Notes on a Nanobody Against a DeoR-like Helix-Turn-Helix Protein

The target is a DeoR-like protein with a helix-turn-helix (HTH) domain, from Bacteroidota; proteins of this family are typically bacterial transcription regulators that bind DNA. The surface the binder covers is mostly helical and mixed in character. Acidic side chains lie close to a lysine, leucines offer greasy patches, and a short stretch of exposed backbone completes the site. The binder is a nanobody, a single antibody domain that makes most of its contacts through three loops, CDR1 to CDR3.

Target sequence: MLKGERQALILSKLQEDKKVLSSDLSMQLNVSEDTIRRDLKELASEGKLLKVHGGAIITSQNLYAYKENEIYDHDKKL
Starting binder: QVQLVESGGGLVQAEGSLRLSCLVSGDGVRLLLVGWYRQAPGKQREFVARIWVNGSTEYADSVRGRFTISKDNSKKTLYLQMGSLQPEDTAVYYCRLTFRGTYWGQGTQVTVSS

Modelled complex:
């Protein structure tokens, strides 16, 4: 599985679940947690997610959009 | 390049069963993360079921125990077996693939009459 394909899967889960755990991603994607941590670091440096302990959460685009129906789902609307 | 085509929708009576298919085509495409979503009139699209790369499945609470997602990698086909159908299951059902990007089918209508 190419890095770009793996990172697309990570972002897909994040957009739906609003948060992801490195351990869950490691199991679901059949890769090491170290690989997931490197992916999360790279995606965070690109502004596509926020790293937290043990995983990542969806980025907020502003606080007002956060109140609109669980801010982390606004991209799922279209 | 990548196309998803749903089929198998239709009109079915309550408590009935229906099987949806989604044929995926495209050069080099693989069924990495696949799923079904649905949208009833006037409502937001909602998650129904998905299969992860490791083969594990997830279901929305509203369909757990009634619906079964499966795939056939050699046929590039995703399935949704729907049992014990209720009028609340009436919606357009969409298949989704995340491979190198996210792709959607055009949807198939499922209508459950009381």

Residues are numbered sequentially along each chain shown, not by an antibody scheme. In the starting model, binder arginines R30, R50, R96 and R100 pair with target acids E5, E16 and D17. Binder L32 and L33 cover target L9, while W52, V53 and N54 in CDR2 meet target K13, M27, Q28 and L29.

Both the complexes and the verdicts on them are computed, the verdicts by scoring modelled interfaces; nothing here is measured. Each mutant is compared with the baseline, the best design so far, and replaces it only if it is predicted to bind better. Where the model cannot place a mutant reliably, its new contacts are left unread.

Mutant 1. The substitutions are R30Q+E58Y. In the baseline, CDR1 residue R30 forms a salt bridge with target E5, and CDR2 residue E58 only grazes target K13 and Q28. The mutant is predicted to bind worse, so the baseline stays. Its pose is too uncertain to give new contacts. A likely factor is that glutamine, being neutral, cannot replace the salt bridge to E5, though E58Y may also contribute.

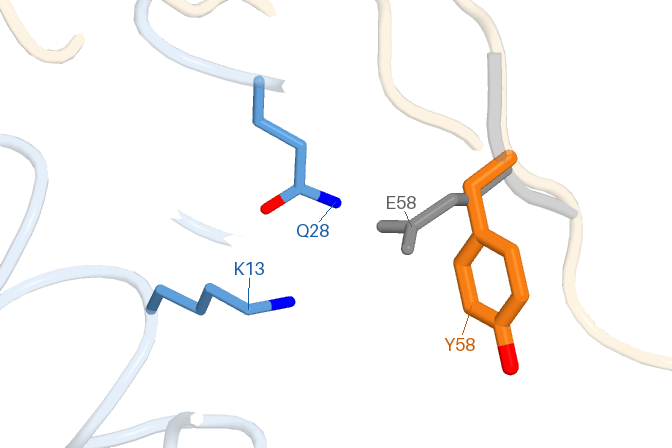
Close-up of E58Y laid onto the earlier design's pose, with the old side chain gray, the new one orange and target residues K13 and Q28 blue. Only one of the repeated predictions is pictured each time, with dashes for its possible hydrogen bonds; the text goes by what most predictions agree on, which may be fewer bonds.

Mutant 2. The substitutions are R50K+N54D, both in CDR2. R50 sits near target K13 but forms salt bridges with target E16 and D17. N54 packs against M27 and Q28, and hydrogen-bonds to the target backbone there. The mutant underperforms the baseline in silico and is dropped. No dependable pose shows what replaces these contacts. Lysine keeps the positive charge and aspartate adds a negative one, but the pair does not reveal which change matters.

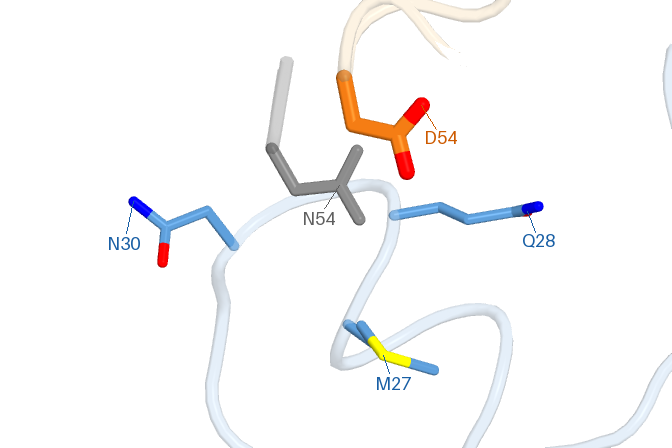
Close-up of N54D, with target residues M27, Q28 and N30.

Mutant 3. The substitutions are V53T+R96E. CDR2 residue V53 packs on target L29 and shares a backbone-to-backbone hydrogen bond with Q28; CDR3 residue R96 forms a salt bridge with target E16. By the score, the mutant is inferior, and the baseline is kept. The new interface is not modelled with confidence. Charge suggests one reason: glutamate at 96 would face the acidic E16 with a like charge, where arginine had an opposite one.

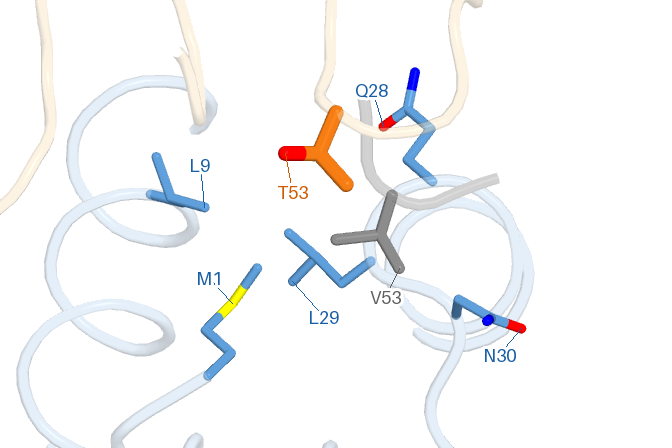
Close-up of V53T, with target residues M1, L9, Q28, L29 and N30.

Mutant 4. The substitutions are V34L+T98N. V34, in CDR1, has no steady contact with the target. T98, in CDR3, packs on target A8, L9 and S12 and hydrogen-bonds to S12. This mutant outperforms the baseline in silico, so both substitutions are carried forward. The binder shifts in the model: N98 now packs on L9 alone, L34 still has no steady contact, and V53 and N54 lose their backbone-to-backbone hydrogen bonds with Q28. E58 also comes near the like-charged D17. The listed contacts shrink rather than grow, so they do not explain the gain, nor can it be assigned to one substitution.

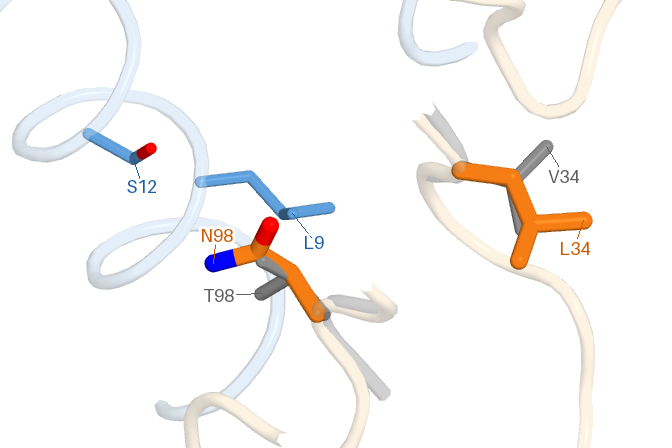
Close-up of T98N and V34L, the old binder laid onto the new pose, with target residues L9 and S12.

Mutant 5. The substitutions are R50L+G101L. In the new baseline, R50 still pairs with target E16 and D17, while CDR3 residue G101 makes only a glancing contact with target Y72. The mutant is predicted to bind far worse and is discarded. Its pose cannot be trusted. Leucine has no charge to offer the two acids, which probably hurts, but the added bulk at 101 is not tested separately.

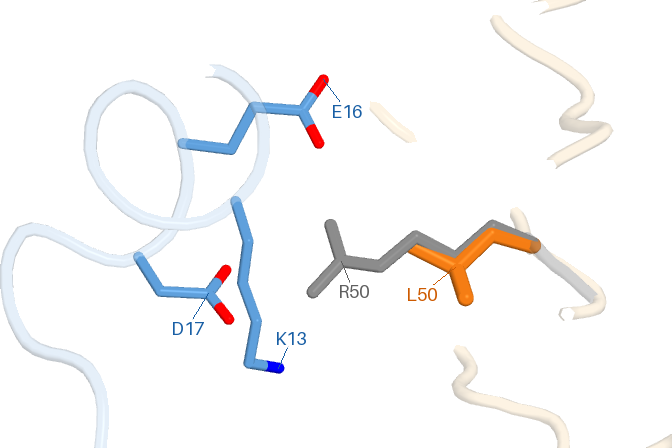
Close-up of R50L laid onto the earlier design's pose, with target residues K13, E16 and D17.

Mutant 6. The substitutions are W52F+T102S. W52 spreads over target K13, Q28 and L29 from CDR2; T102, in CDR3, lightly touches Y72, D73 and H74. The pair is predicted to impair binding, leaving the baseline unchanged. F52 still packs on K13 and Q28 but no longer on L29, and S102 merely brushes E70. Phenylalanine is aromatic but smaller than tryptophan, which may account for the lost coverage.

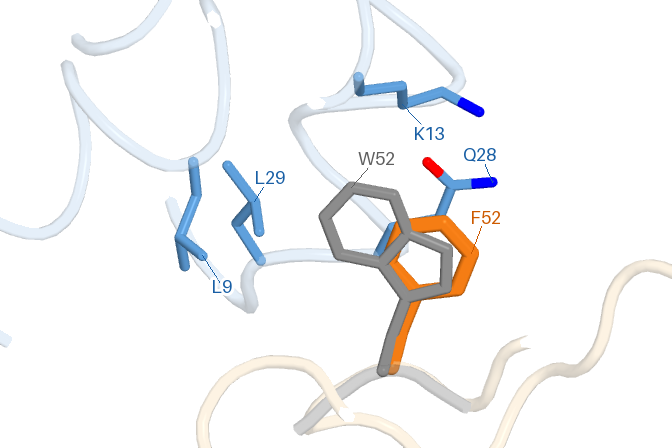
Close-up of W52F, with target residues L9, K13, Q28 and L29.

Mutant 7. The substitutions are V53Y+G101P. V53 packs on target L29, and G101 scarcely meets Y72. Against the baseline, the mutant is inferior by the score and goes no further. Y53 has only a slight contact with Q28, and P101 has no steady contact at all. The larger, more polar tyrosine seems not to replace valine's nonpolar contact with L29, although proline at 101 could also be at fault.

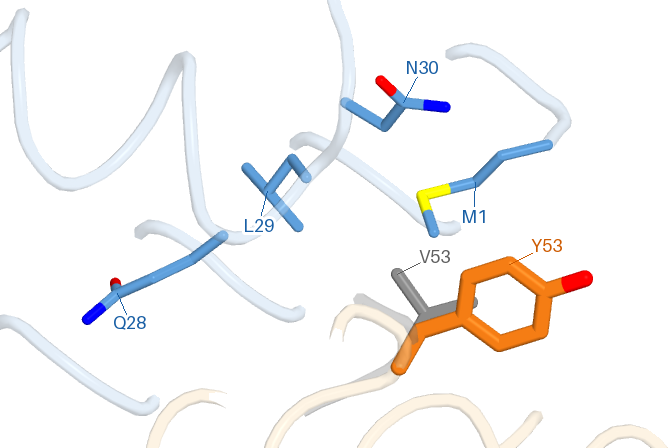
Close-up of V53Y, with target residues M1, Q28, L29 and N30.

Mutant 8. The substitutions are L33K+V53I. L33, in CDR1, packs on target L9, and V53 again covers L29. The mutant is predicted to bind worse, and the baseline stands. Neither new side chain can be placed reliably. Isoleucine is a mild change from valine, whereas lysine puts a charge where a greasy side chain met L9; that mismatch is the more obvious suspect, not a proven cause.

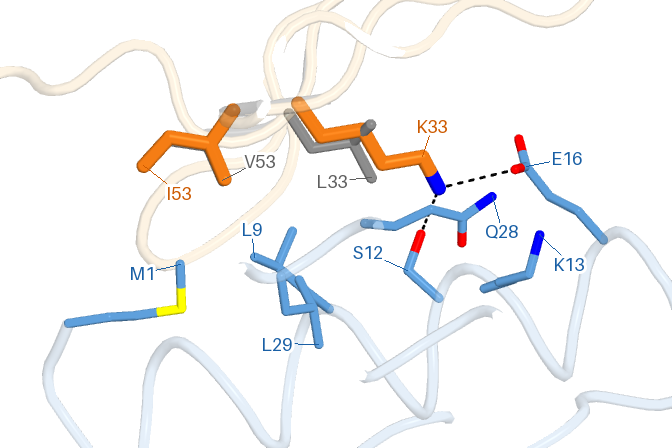
Close-up of L33K and V53I, with target residues M1, L9, S12, K13, E16, Q28 and L29.

Mutant 9. The substitutions are R30W+R100K. In the current baseline, R30 only skims target M1 and E5, while CDR3 residue R100 packs on E5 and forms a salt bridge with it. The mutant underperforms by a wide margin in silico and is rejected. The model gives no trustworthy view of W30 or K100. Tryptophan removes a positive charge near E5, whereas lysine retains one, so loss of charge can explain only part of the pair at most.

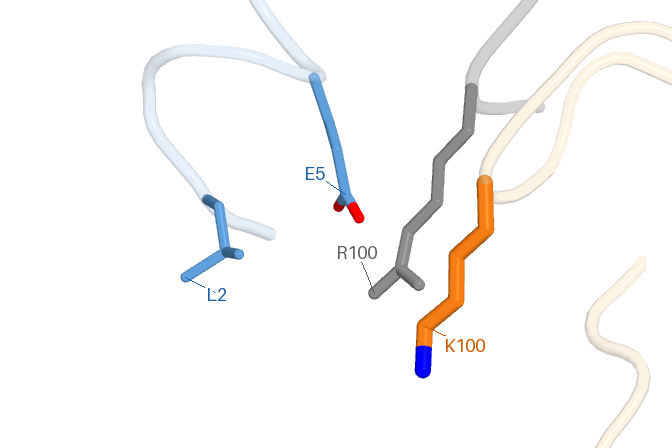
Close-up of R100K, with target residues L2 and E5.

Mutant 10. The substitutions are L32F+F99L. L32, in CDR1, packs on target E5, and F99, in CDR3, just reaches E5. This combination is predicted to impair binding, so neither change is kept. The pose moves: F32 packs on M1, E5 and L9, and L99 lightly touches E5, A8 and L9, but R100 loses its salt bridge with E5. The loss of that charge pairing may outweigh the added nonpolar contact.

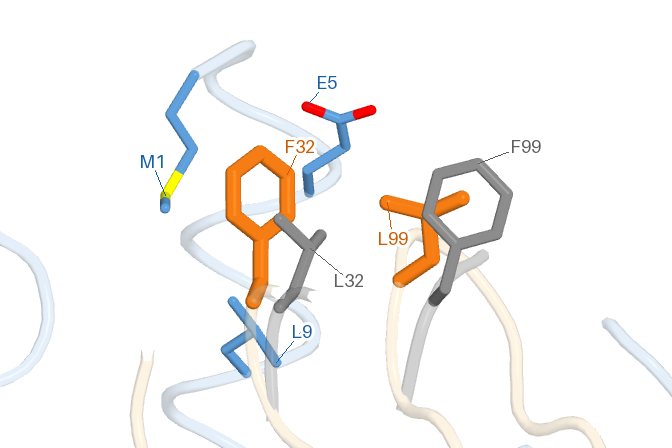
Close-up of L32F and F99L, with target residues M1, E5 and L9.

Mutant 11. The substitutions are T102Y+N98T, the second restoring the starting residue at 98. N98 packs on target L9, and T102 makes faint contact with Y72, D73 and H74. The mutant is predicted to bind worse than the baseline, which remains in place. T98 still packs on L9. Y102 packs on S12, Y66 and E68 and hydrogen-bonds to S12 and Q15, while R96 gains a hydrogen bond to S12. These contacts look richer, so they do not explain the result.

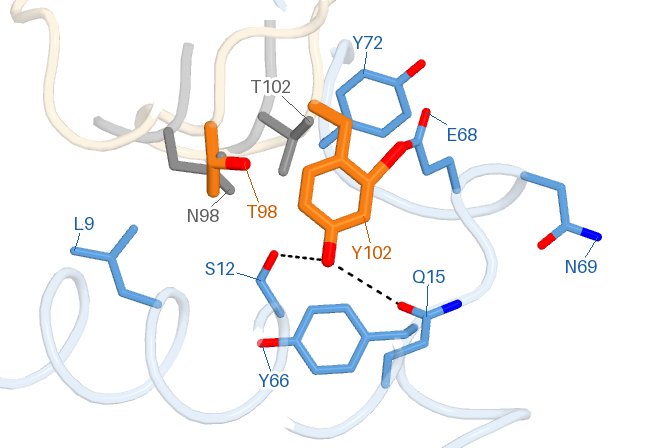
Close-up of T102Y and N98T, with target residues L9, S12, Q15, Y66, E68, N69 and Y72.

Mutant 12. The substitutions are R100Y+T102I. R100 holds target E5 through packing and a salt bridge, and T102 hovers at the edge of Y72, D73 and H74. By the score the mutant is inferior, and the baseline carries on. No reliable arrangement emerges for either new residue. Tyrosine is uncharged and cannot restore the salt bridge to E5, a plausible reason, with the role of I102 unresolved.

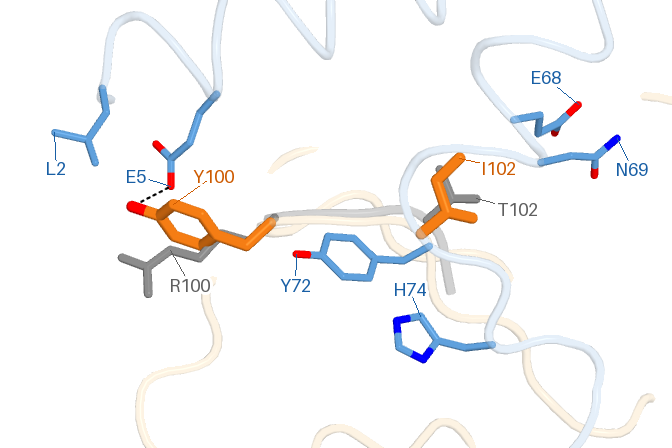
Close-up of R100Y and T102I, with target residues L2, E5, E68, N69, Y72 and H74.

Mutant 13. The substitutions are W52Y+N98F. W52 packs on target K13, Q28 and L29, while N98 rests against L9. The mutant underperforms the baseline in silico and is set aside. Its modelled interface is too uncertain to read. Tyrosine is smaller than tryptophan and may cover less of the surface, while phenylalanine replaces a compact polar side chain with a bulky nonpolar one; the test cannot divide the blame.

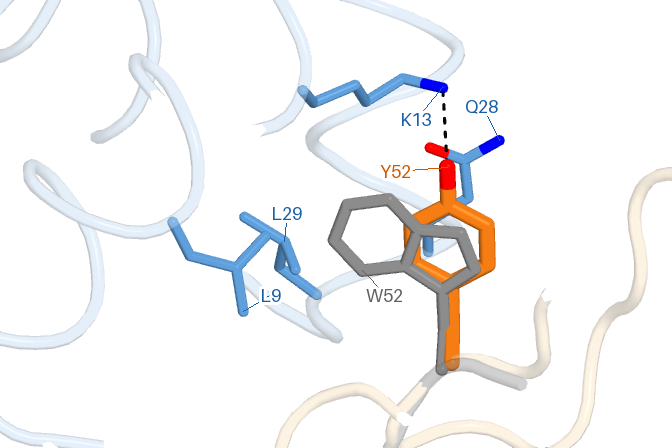
Close-up of W52Y, with target residues L9, K13, Q28 and L29.

Mutant 14. The substitutions are W52Q+G101M. W52 makes its broad contact with target K13, Q28 and L29, and G101 barely meets Y72. The prediction is far worse binding, so the baseline survives. The placement of the new residues is not dependable. Glutamine lacks tryptophan's large aromatic surface, a likely handicap here, but methionine also adds bulk at 101.

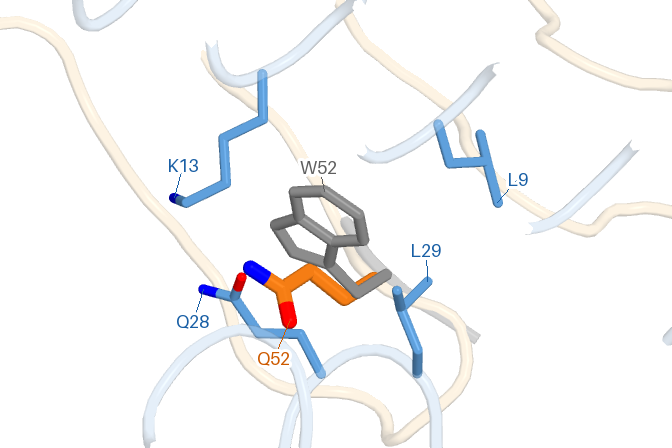
Close-up of W52Q laid onto the earlier design's pose, with target residues L9, K13, Q28 and L29.

Mutant 15. The substitutions are R30Y+R50L. R30 lightly touches target M1 and E5; R50 forms salt bridges with E16 and D17, despite the nearby K13. The mutant is far inferior by the score, and the baseline is retained. Its contacts cannot be resolved with confidence. Two positive charges disappear beside an acidic surface, which probably weakens the predicted attraction, though their separate shares are unknown.

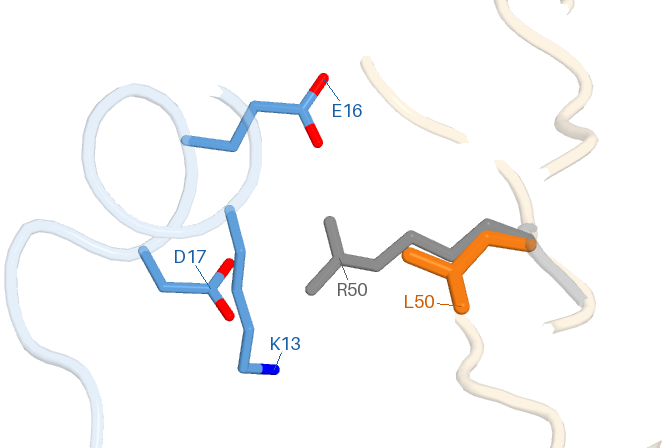
Close-up of R50L laid onto the earlier design's pose, with target residues K13, E16 and D17.

Mutant 16. The substitutions are R50K+R100K. The first arginine pairs with target E16 and D17, the second with E5. The mutant is predicted to bind worse, and both arginines stay. No firm pose shows where the lysines go. Since both substitutions preserve positive charge, charge alone does not seem to be enough; arginine's larger head group may suit at least one of these sites better.

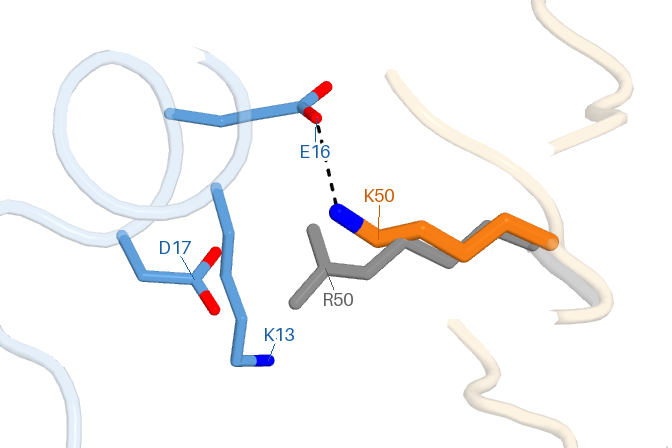
Close-up of R50K, with target residues K13, E16 and D17.

Mutant 17. The substitutions are N54S+T102D. N54 hydrogen-bonds to the backbone of target M27 and packs on Q28, while T102 only lightly touches Y72, D73 and H74. The mutant far outperforms the baseline in silico, and both substitutions are carried forward. S54 hydrogen-bonds to the backbone of both M27 and Q28 and still packs on Q28. D102 has no steady contact. Nearby, V53 gains packing on M1 and S56 on Q28. The small, polar serine appears to fit this backbone stretch well, but the share owed to D102 is unknown.

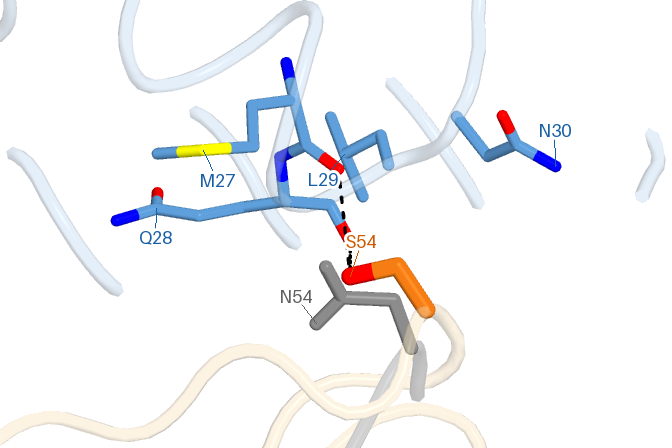
Close-up of N54S, with target residues M27, Q28, L29 and N30.

Mutant 18. The substitutions are L32K+S54Q. In the updated baseline, L32 packs on target E5 and L9, and S54 holds the backbone of M27 and Q28. The mutant is predicted to bind far worse, so the baseline is unchanged. The new pose is unreliable. Lysine is a poor nonpolar partner for L9, and glutamine is bulkier than serine; either could contribute.

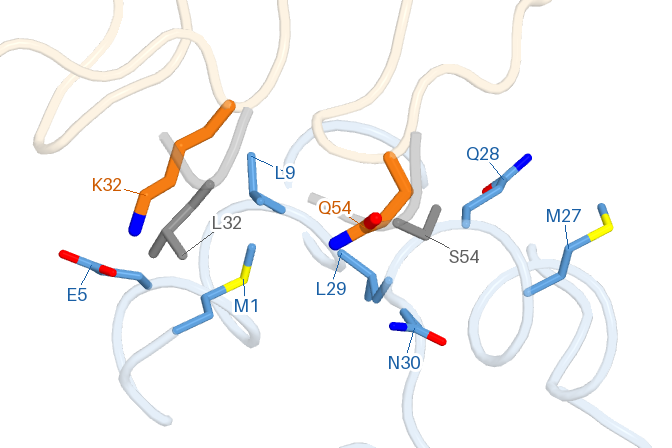
Close-up of S54Q and L32K, with target residues M1, E5, L9, M27, Q28, L29 and N30.

The best design overall is therefore mutant 17, which carries V34L, T98N, N54S and T102D and is predicted to bind far better than the start. Its modelled interface is held with moderate confidence.

Final binder: QVQLVESGGGLVQAEGSLRLSCLVSGDGVRLLLLGWYRQAPGKQREFVARIWVSGSTEYADSVRGRFTISKDNSKKTLYLQMGSLQPEDTAVYYCRLNFRGDYWGQGTQVTVSS

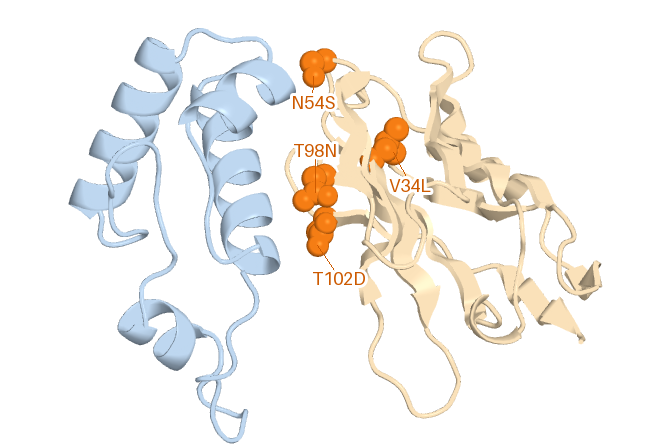
The whole final complex, with the target pale blue, the binder pale orange and the side chains that differ from the start shown as orange spheres.

What this target wants from a binder

The predictions favor arginine at 30, 50, 96 and 100, facing target E5, E16 and D17. Every replacement tried there falls in a losing pair, including lysine at 50 and 100, so keeping the charge may not be enough. Glutamate at 96 is best avoided, since it would face E16.

Around target L9, they favor nonpolar side chains at 32 and 33: both lysine swaps lose, and L32F brings no gain alongside F99L. Position 52 favors tryptophan's broad aromatic surface over K13, Q28 and L29; phenylalanine, tyrosine and glutamine all sit in losing pairs. Valine at 53 is also the safer choice beside L29.

At 54, a small polar side chain that can reach the backbone of M27 and Q28 looks best, with serine favored over asparagine, aspartate or glutamine. Position 98 favors asparagine, which hydrogen-bonds to S12 in the final model; threonine and phenylalanine fare worse in their pairs. Glycine at 101 is worth keeping, as leucine, proline and methionine all accompany losses. Aspartate at 102 belongs to the best design but has no steady contact, so its value remains open. Because every mutant combines two substitutions, these are leanings at each position, not isolated effects.